The target was a DUF736 family protein: MATTIATLTQKTDGILEGVFATIRVNAPIAIIPNASKSSEEAPDYRVIHRKTGFEIGAGWNRIARQTGEEYLSVKLEAPEIGVIFGNLAPAPGGDPSKKVILWNNPD

The starting binder was a nanobody, numbered sequentially along its chain: QVQLVESGGGLVQAGDSLRLSCAASGLTVSAYTMGWFRQAPGREREFVASIFTSGTTRYGTDSVKGRFAISRDNAKNTMYLQMNSLKPEDTAVYYCAAARISNSLRDADYWGQGTQVTVSS

Folding the sequences together gives this model.
Amino acid sequence: MATTIATLTQKTDGILEGVFATIRVNAPIAIIPNASKSSEEAPDYRVIHRKTGFEIGAGWNRIARQTGEEYLSVKLEAPEIGVIFGNLAPAPGGDPSKKVILWNNPD
Amino acid sequence: QVQLVESGGGLVQAGDSLRLSCAASGLTVSAYTMGWFRQAPGREREFVASIFTSGTTRYGTDSVKGRFAISRDNAKNTMYLQMNSLKPEDTAVYYCAAARISNSLRDADYWGQGTQVTVSS
């Protein structure tokens, strides 16, 4: 059910860096807090392709209904990948800085 | 090299107020879920309050809700807990905690050393 589409490490300033990887695409990415939001609907994070500098997505803080905990929801959009949604989650292995993006397949 | 340092604890009388501070270094408080836990002797550590990266706040029990207020000052890289109408049952060591986004604050990445709050009747 849960498909990993990215592996990331979160730095102490809140920036996440790592790799978005599917069967066709392997891209270095960064997820950067958006310190200067202009509205509540504006994304809380920007997703950047690290080699080109292109913005390829955005992220929003969400509250999980079941747990009440805050998590990061991500939308990725580029010609090579179309539109992909995912949620940031802890990576297996117990290192709190290690994260994955789990594919959120809307059906 | 991340450090969380609590201050502002002390001995007060029932009905008094205190403000606890948690000064952070080596991390950016706005990028973390920040929170307060407390532990009285012989009891398990209890969640008191949290402030999410979004600024949304949560409180643990109904007895804390309405009396305590969590806040943060991003410019000073500091989190606060305003505690009003203190009761003897609020006596505990208060700990600040920080968790990365999408991690659980209960299993926080970083913990402070704690500050003692004692409320006499």

All structures and binding outcomes described here were predicted by a computational model, and none was measured.

The first mutant carried I101L+N103T in the binder's CDR3 loop. Ile101 had rested against target Glu70, Tyr71 and Leu72, its backbone hydrogen-bonded to Lys99, while Asn103 had bonded to target Lys99 and the Pro96 backbone. The predicted direction of binding was downward, and the starting design remained the current lead. Leu101 shifted toward target Gln10, Tyr45 and Leu88, and Thr103 kept only the Lys99 bond. Threonine may have been too short to bridge both partners.

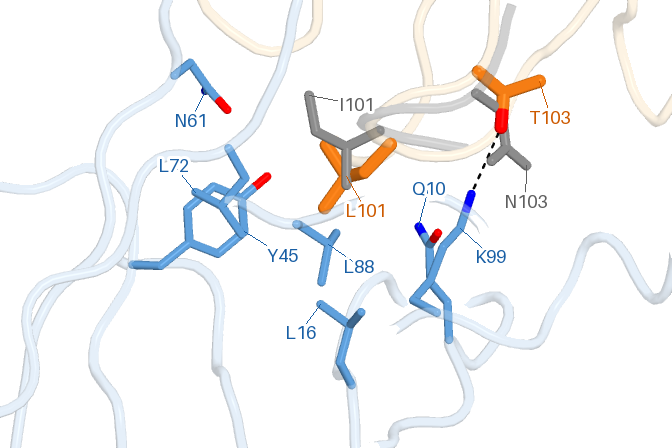
I101L+N103T near target Gln10, Tyr45, Leu88 and Lys99, with old side chains in gray, new ones in orange and target residues in blue. The close-ups each come from a single predicted structure, whose polar contacts are dashed; the text goes by what most predictions agree on, which may be fewer bonds.

N103V+L105R replaced the same bridging asparagine along with Leu105, which had grazed target Glu69. Against the current lead, modelled binding was far weaker. The mutant could not be placed reliably on the target, so no contacts explained the result, although a valine side chain cannot make asparagine's hydrogen bonds.

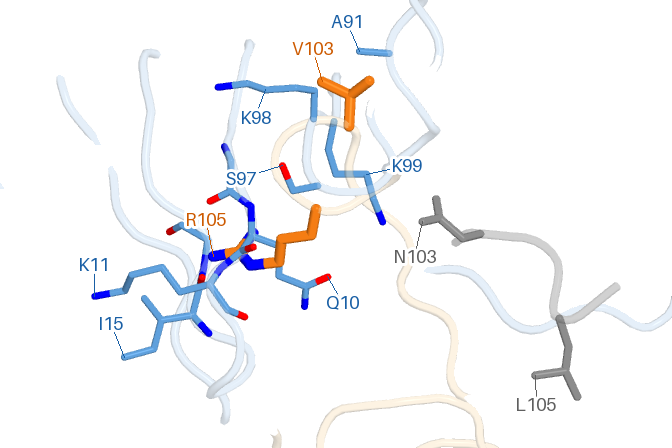
N103V+L105R laid onto the earlier design's pose, with target Gln10, Ser97, Lys98 and Lys99.

F52Y+I101L paired the leucine substitution with a change at CDR2 Phe52, whose ring had lain against target Ile63, Glu69 and Glu70. This mutant was expected to fall short of the current lead. Tyr52 bonded to the target Gly68 backbone but left Glu69, and binder Ser54 lost both hydrogen bonds to Glu70. Leu101 met target Tyr45, Leu72 and Leu88. The added hydroxyl may have drawn CDR2 out of position.

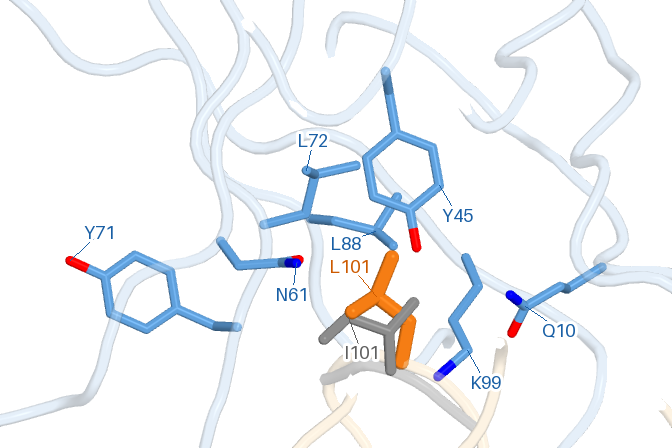
I101L among target Gln10, Tyr45, Leu72, Leu88 and Lys99.

I101M+S102M altered Ile101 and its neighbour Ser102, which had touched target Tyr71 and Leu88 and bonded to the Leu72 and Leu88 backbones. Bearing two methionines, the binder was predicted to bind less strongly. Met101 contacted target Tyr45, Leu72 and Leu88, while Met102 reached Pro90 but made neither of the serine's bonds. The extra nonpolar contact perhaps failed to repay the cost of ordering two flexible side chains.

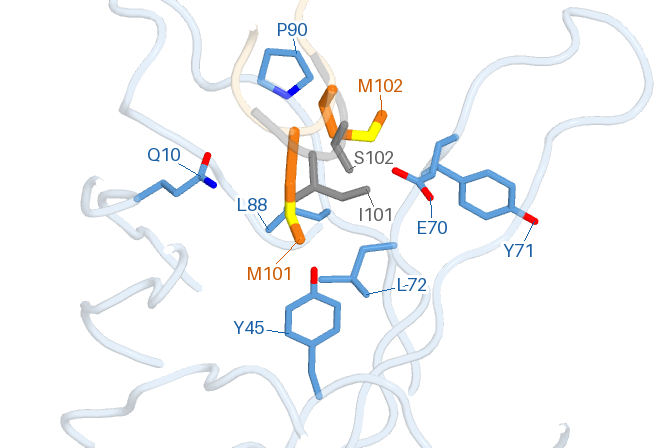
I101M+S102M with target Tyr45, Tyr71, Leu72, Leu88 and Pro90.

T33H+S54H changed two binder residues facing target Glu70: Thr33 had brushed it, and Ser54 had held it through both backbone and side chain. With the histidines, the modelled association seemed to deteriorate. His33 made only glancing contact, and His54 leaned on target Asn61 without bonding to Glu70. A small hydroxyl probably suited that carboxylate better than a ring did.

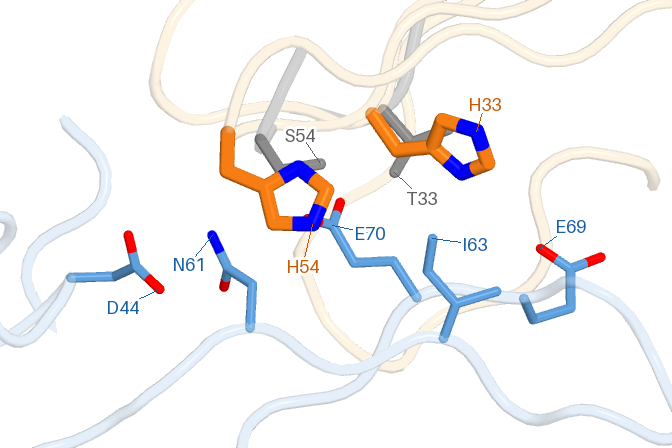
T33H+S54H beside target Asn61, Ile63, Glu69 and Glu70.

G26W+F52L replaced CDR1 Gly26, whose backbone had bonded to target Thr12, and the Phe52 ring that spanned target Ile63, Glu69 and Glu70. So edited, the binder was predicted to bind far less strongly. Trp26 hardly met Thr12, Leu52 retained only Glu70, and binder Ser54 lost its Glu70 bonds. Loosening two loops at once could account for the size of the drop.

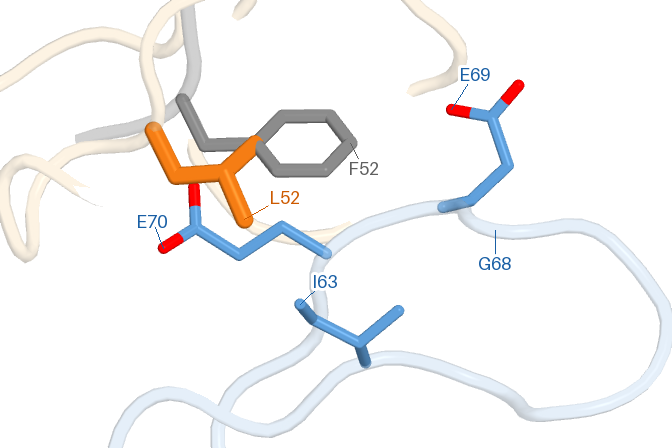
F52L with target Ile63, Gly68, Glu69 and Glu70.

Y32F+R100Y changed Tyr32, which had sat against target Thr12, and Arg100, which had touched target Gln10 and Ser97 and bonded to the Gln10 backbone. Predicted binding moved upward, and this mutant became the current lead. Phe32 kept the Thr12 contact, and Tyr100 covered target Gln10, Pro96 and Ser97. Binder Leu27 also reached Thr12, and the backbones of Ala31 and Ile101 bonded to Gln10, although Ile101 left target Glu70 and Tyr71. Aromatic packing on proline and a closer fit of CDR1 plausibly helped, but neither substitution was tested alone.

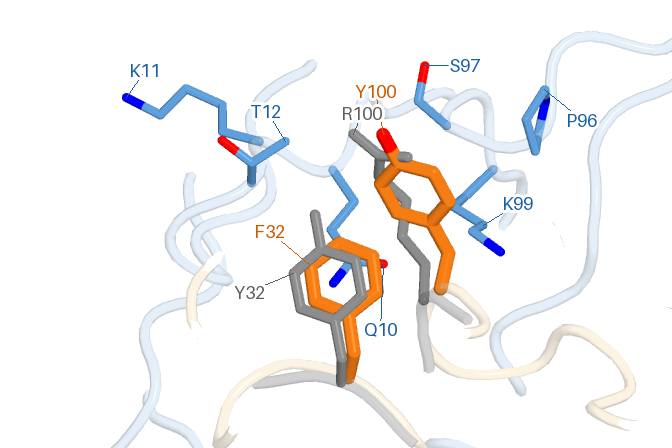
Y32F+R100Y near target Gln10, Thr12, Pro96 and Ser97.

S102R+R106Y exchanged the serine bonded to the target Leu72 and Leu88 backbones, together with Arg106, which had no lasting contact. Compared with the current lead, computed binding was about equivalent, and the pair was not kept. Arg102 retained the Leu88 bond and reached target Pro90 but lost the Leu72 bond, while Tyr106 stayed out of the interface. Gains and losses may have cancelled.

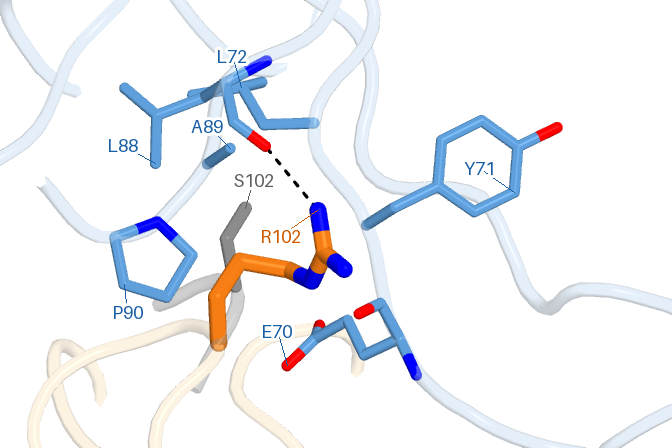
S102R with target Tyr71, Leu72, Leu88 and Pro90.

V29A+F32Y shortened Val29, which had no steady partner on the target, and restored the hydroxyl to the ring lying on target Thr12. The mutant was expected to bind less well than the current lead. Ala29 remained unengaged, Tyr32 only skimmed target Lys11 and Thr12, and binder Gly26 and Leu27 lost their hold on Thr12. Either the hydroxyl or reduced support within the loop could have unsettled CDR1.

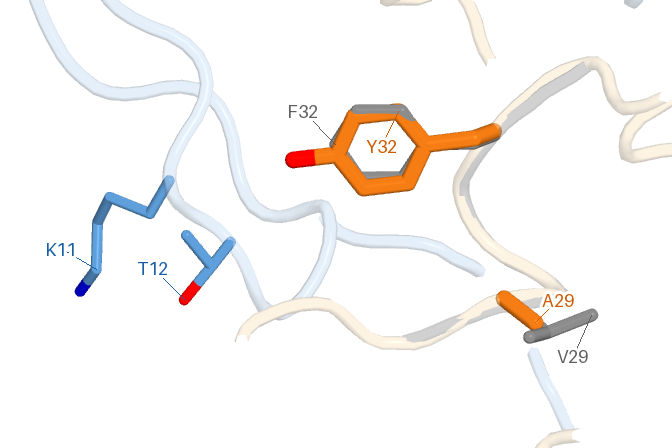
V29A+F32Y beside target Lys11 and Thr12.

L27S+L105T made two leucines polar: Leu27 had pressed on target Thr12, and Leu105 had just reached target Glu69. Bearing both substitutions, the binder had roughly unchanged predicted strength, and the current lead stood. Ser27 nearly lost Thr12, whereas Thr105 bonded to Glu69 through backbone and side chain. The new bonds possibly offset the lost packing.

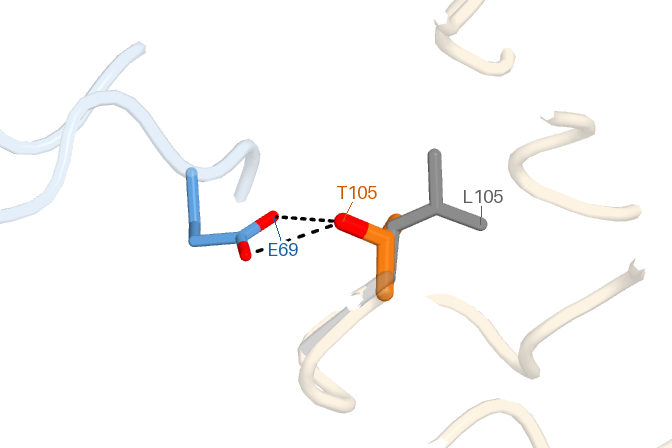
L105T next to target Glu69.

F32R+R106Y put a charged chain in place of the ring on target Thr12 and again changed the unengaged Arg106. In the model, association seemed to deteriorate sharply. Arg32 bonded to the target Lys11 backbone, but binder Gly26 and Leu27 let go of Thr12, and Tyr106 found no steady partner. Since R106Y had been tolerated in another pairing, loss of the ring at position 32 was the likelier cause.

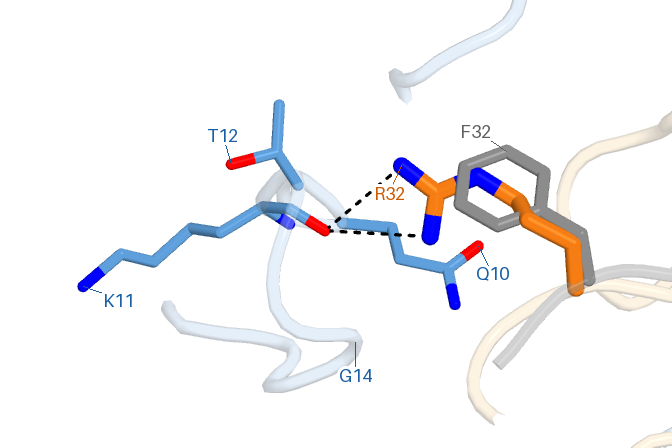
F32R with target Gln10, Lys11, Thr12 and Gly14.

L27I+D109G altered Leu27, on target Thr12, and Asp109, which had lain against target Pro96. Edited this way, the binder was expected to bind about as strongly, and neither substitution was retained. Ile27 preserved the Thr12 contact, Gly109 lost Pro96, and binder Ile101 picked up target Leu16 and Leu88. The aspartate's contact appeared to be minor or readily compensated.

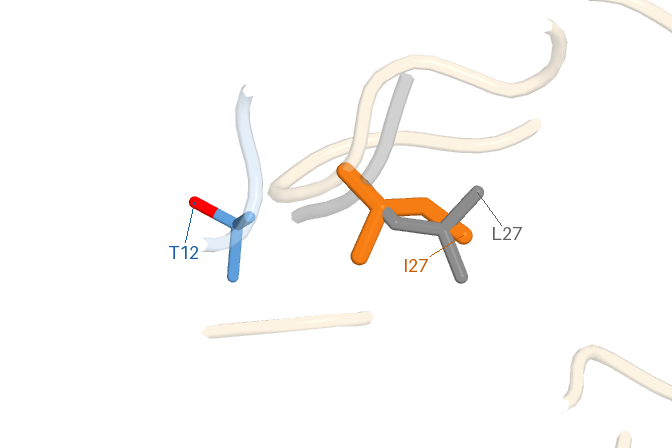
L27I next to target Thr12.

A31M+S54Y enlarged two small residues. The Ala31 backbone had bonded to target Gln10, and Ser54 had touched target Asn61 while bonding to Glu70. The predicted direction was steeply downward. Met31 lay against target Asp13, Gly14 and Pro33, and Tyr54 against Asn61, Ile63 and Glu70, but neither kept the earlier hydrogen bonds. Added bulk was apparently a poor replacement for those close polar pairings.

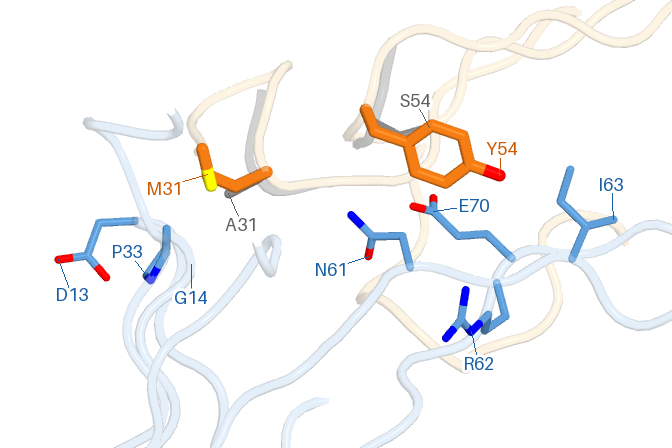
A31M+S54Y among target Asp13, Gly14, Pro33, Asn61, Ile63 and Glu70.

S102R+S104A revisited the serine beside target Tyr71 and Leu88 and trimmed Ser104, which had lightly touched target Glu69. Modelled binding was about level with that of the current lead, which stayed in place. Arg102 again traded the target Leu72 bond for contact with Pro90, and Ala104 had no stable contact. The repeated result suggested that the hydroxyl at position 102 was dispensable.

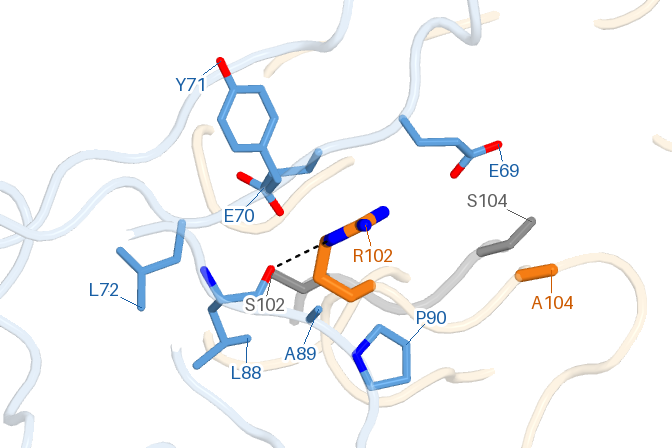
S102R+S104A with target Glu69, Tyr71, Leu72, Leu88 and Pro90.

I101L+S102G removed that serine's side chain and changed Ile101, which now touched target Gln10 and Tyr45 and bonded through its backbone to Gln10 and Lys99. The mutant was expected to surpass the current lead, and it took that place. Leu101 kept both backbone bonds and settled on target Leu88, Gly102 formed a backbone-to-backbone bond with target Glu70, and binder Thr53 gained packing against Glu70. Because I101L had appeared in two mutants predicted to be weaker, its value probably depended on context, with glycine perhaps supplying room and flexibility.

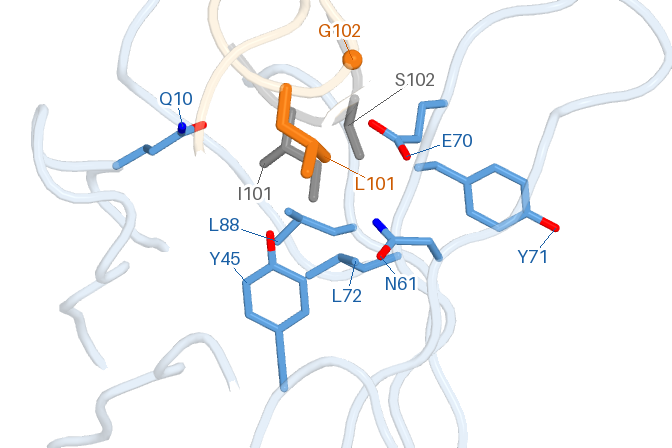
I101L+S102G near target Gln10, Tyr45, Glu70 and Leu88.

F52Y+N103L changed the ring over target Ile63, Glu69 and Glu70 and the asparagine linking target Pro96 and Lys99. Bearing this pair, the binder was computed to bind less strongly. Tyr52 once more exchanged Glu69 contact for a bond to the target Gly68 backbone. Leu103 touched target Pro90 and Pro96 but lacked both hydrogen bonds. Either exchange could have been responsible.

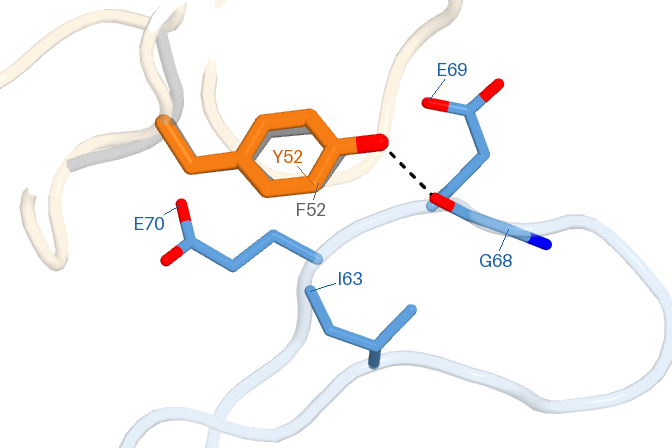
F52Y with target Ile63, Gly68, Glu69 and Glu70.

Y100E+D109Y altered two residues on target Pro96, of which Tyr100 had also covered target Gln10 and Ser97. The predicted association deteriorated greatly. Glu100 kept Gln10 and Pro96 but lost Ser97, and Tyr109 still touched Pro96. These modest contact changes did not fully explain so large a fall, though partly burying a carboxylate in place of a ring may have been costly.

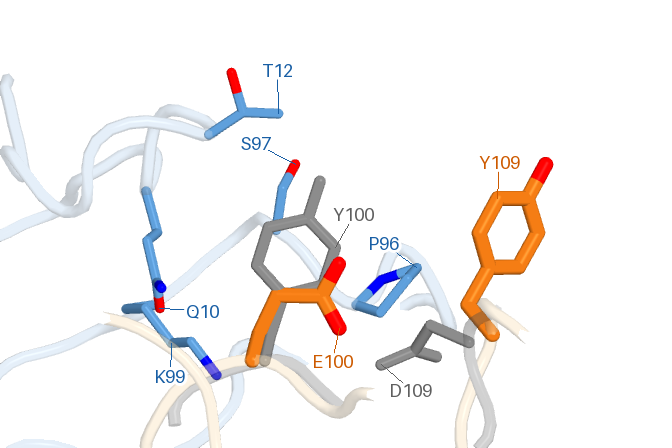
Y100E+D109Y beside target Gln10, Pro96, Ser97 and Lys99.

Y100T+G102N replaced the same tyrosine and the glycine bonded to the target Glu70 backbone. So edited, the binder was predicted to bind far less strongly. Thr100 bonded to target Lys99 and the Pro96 backbone, while binder Asn103 lost its own Pro96 bond. Asn102 turned from Glu70 to target Tyr71 and Leu88. The new polar contacts apparently could not make up for losing the ring, the glycine or both.

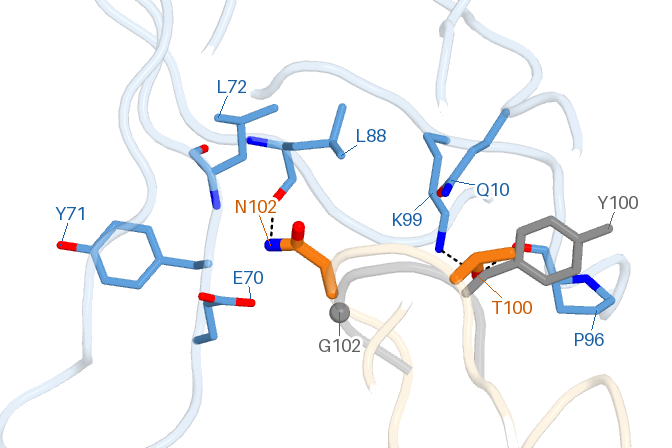
Y100T+G102N among target Gln10, Glu70, Tyr71, Leu88, Pro96 and Lys99.

The best design overall carried Y32F+R100Y+I101L+S102G. It was predicted to bind far better than the starting nanobody, and its interface was modelled with confidence.

Its sequence was: QVQLVESGGGLVQAGDSLRLSCAASGLTVSAFTMGWFRQAPGREREFVASIFTSGTTRYGTDSVKGRFAISRDNAKNTMYLQMNSLKPEDTAVYYCAAAYLGNSLRDADYWGQGTQVTVSS

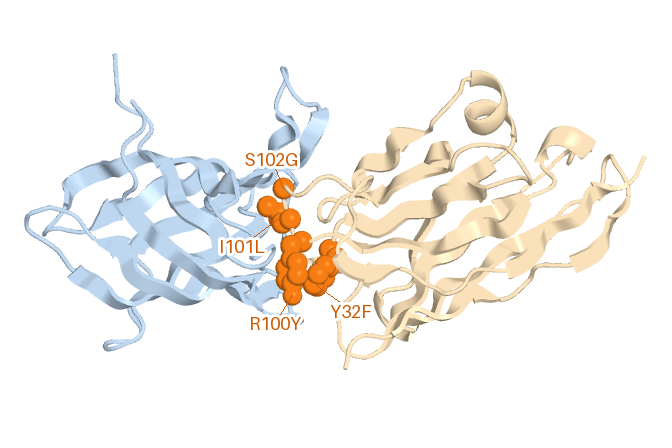
The whole final complex, with the target in pale blue, the binder in pale orange and the side chains that differ from the start as orange spheres.

The predictions favored a binder that engaged three neighbouring parts of this target, although paired substitutions left each individual preference an inference. Around target Gln10 and Thr12, they favored backbone hydrogen bonds from binder Gly26, Thr28 and Ala31, supported by phenylalanine at 32. Around target Asn61, Ile63 and Glu70, they favored phenylalanine at binder position 52 and the small hydroxyl side chains of Thr53 and Ser54. Toward target Leu88, Pro96 and Lys99, they favored a CDR3 with an aromatic ring at 100, leucine and glycine together at 101 and 102, and a bridging asparagine at 103.

Binder positions 27, 104, 105, 106 and 109 each tolerated at least one change without a predicted gain. The changes to avoid were bulk at 26, 31 or 54, a hydroxyl on or loss of the rings at 32 and 52, a small or acidic residue at 100, and replacement of Asn103. Extra contact from a larger side chain did not improve predicted binding where it came at the expense of the hydrogen bonds to target Thr12, Glu70 or Lys99.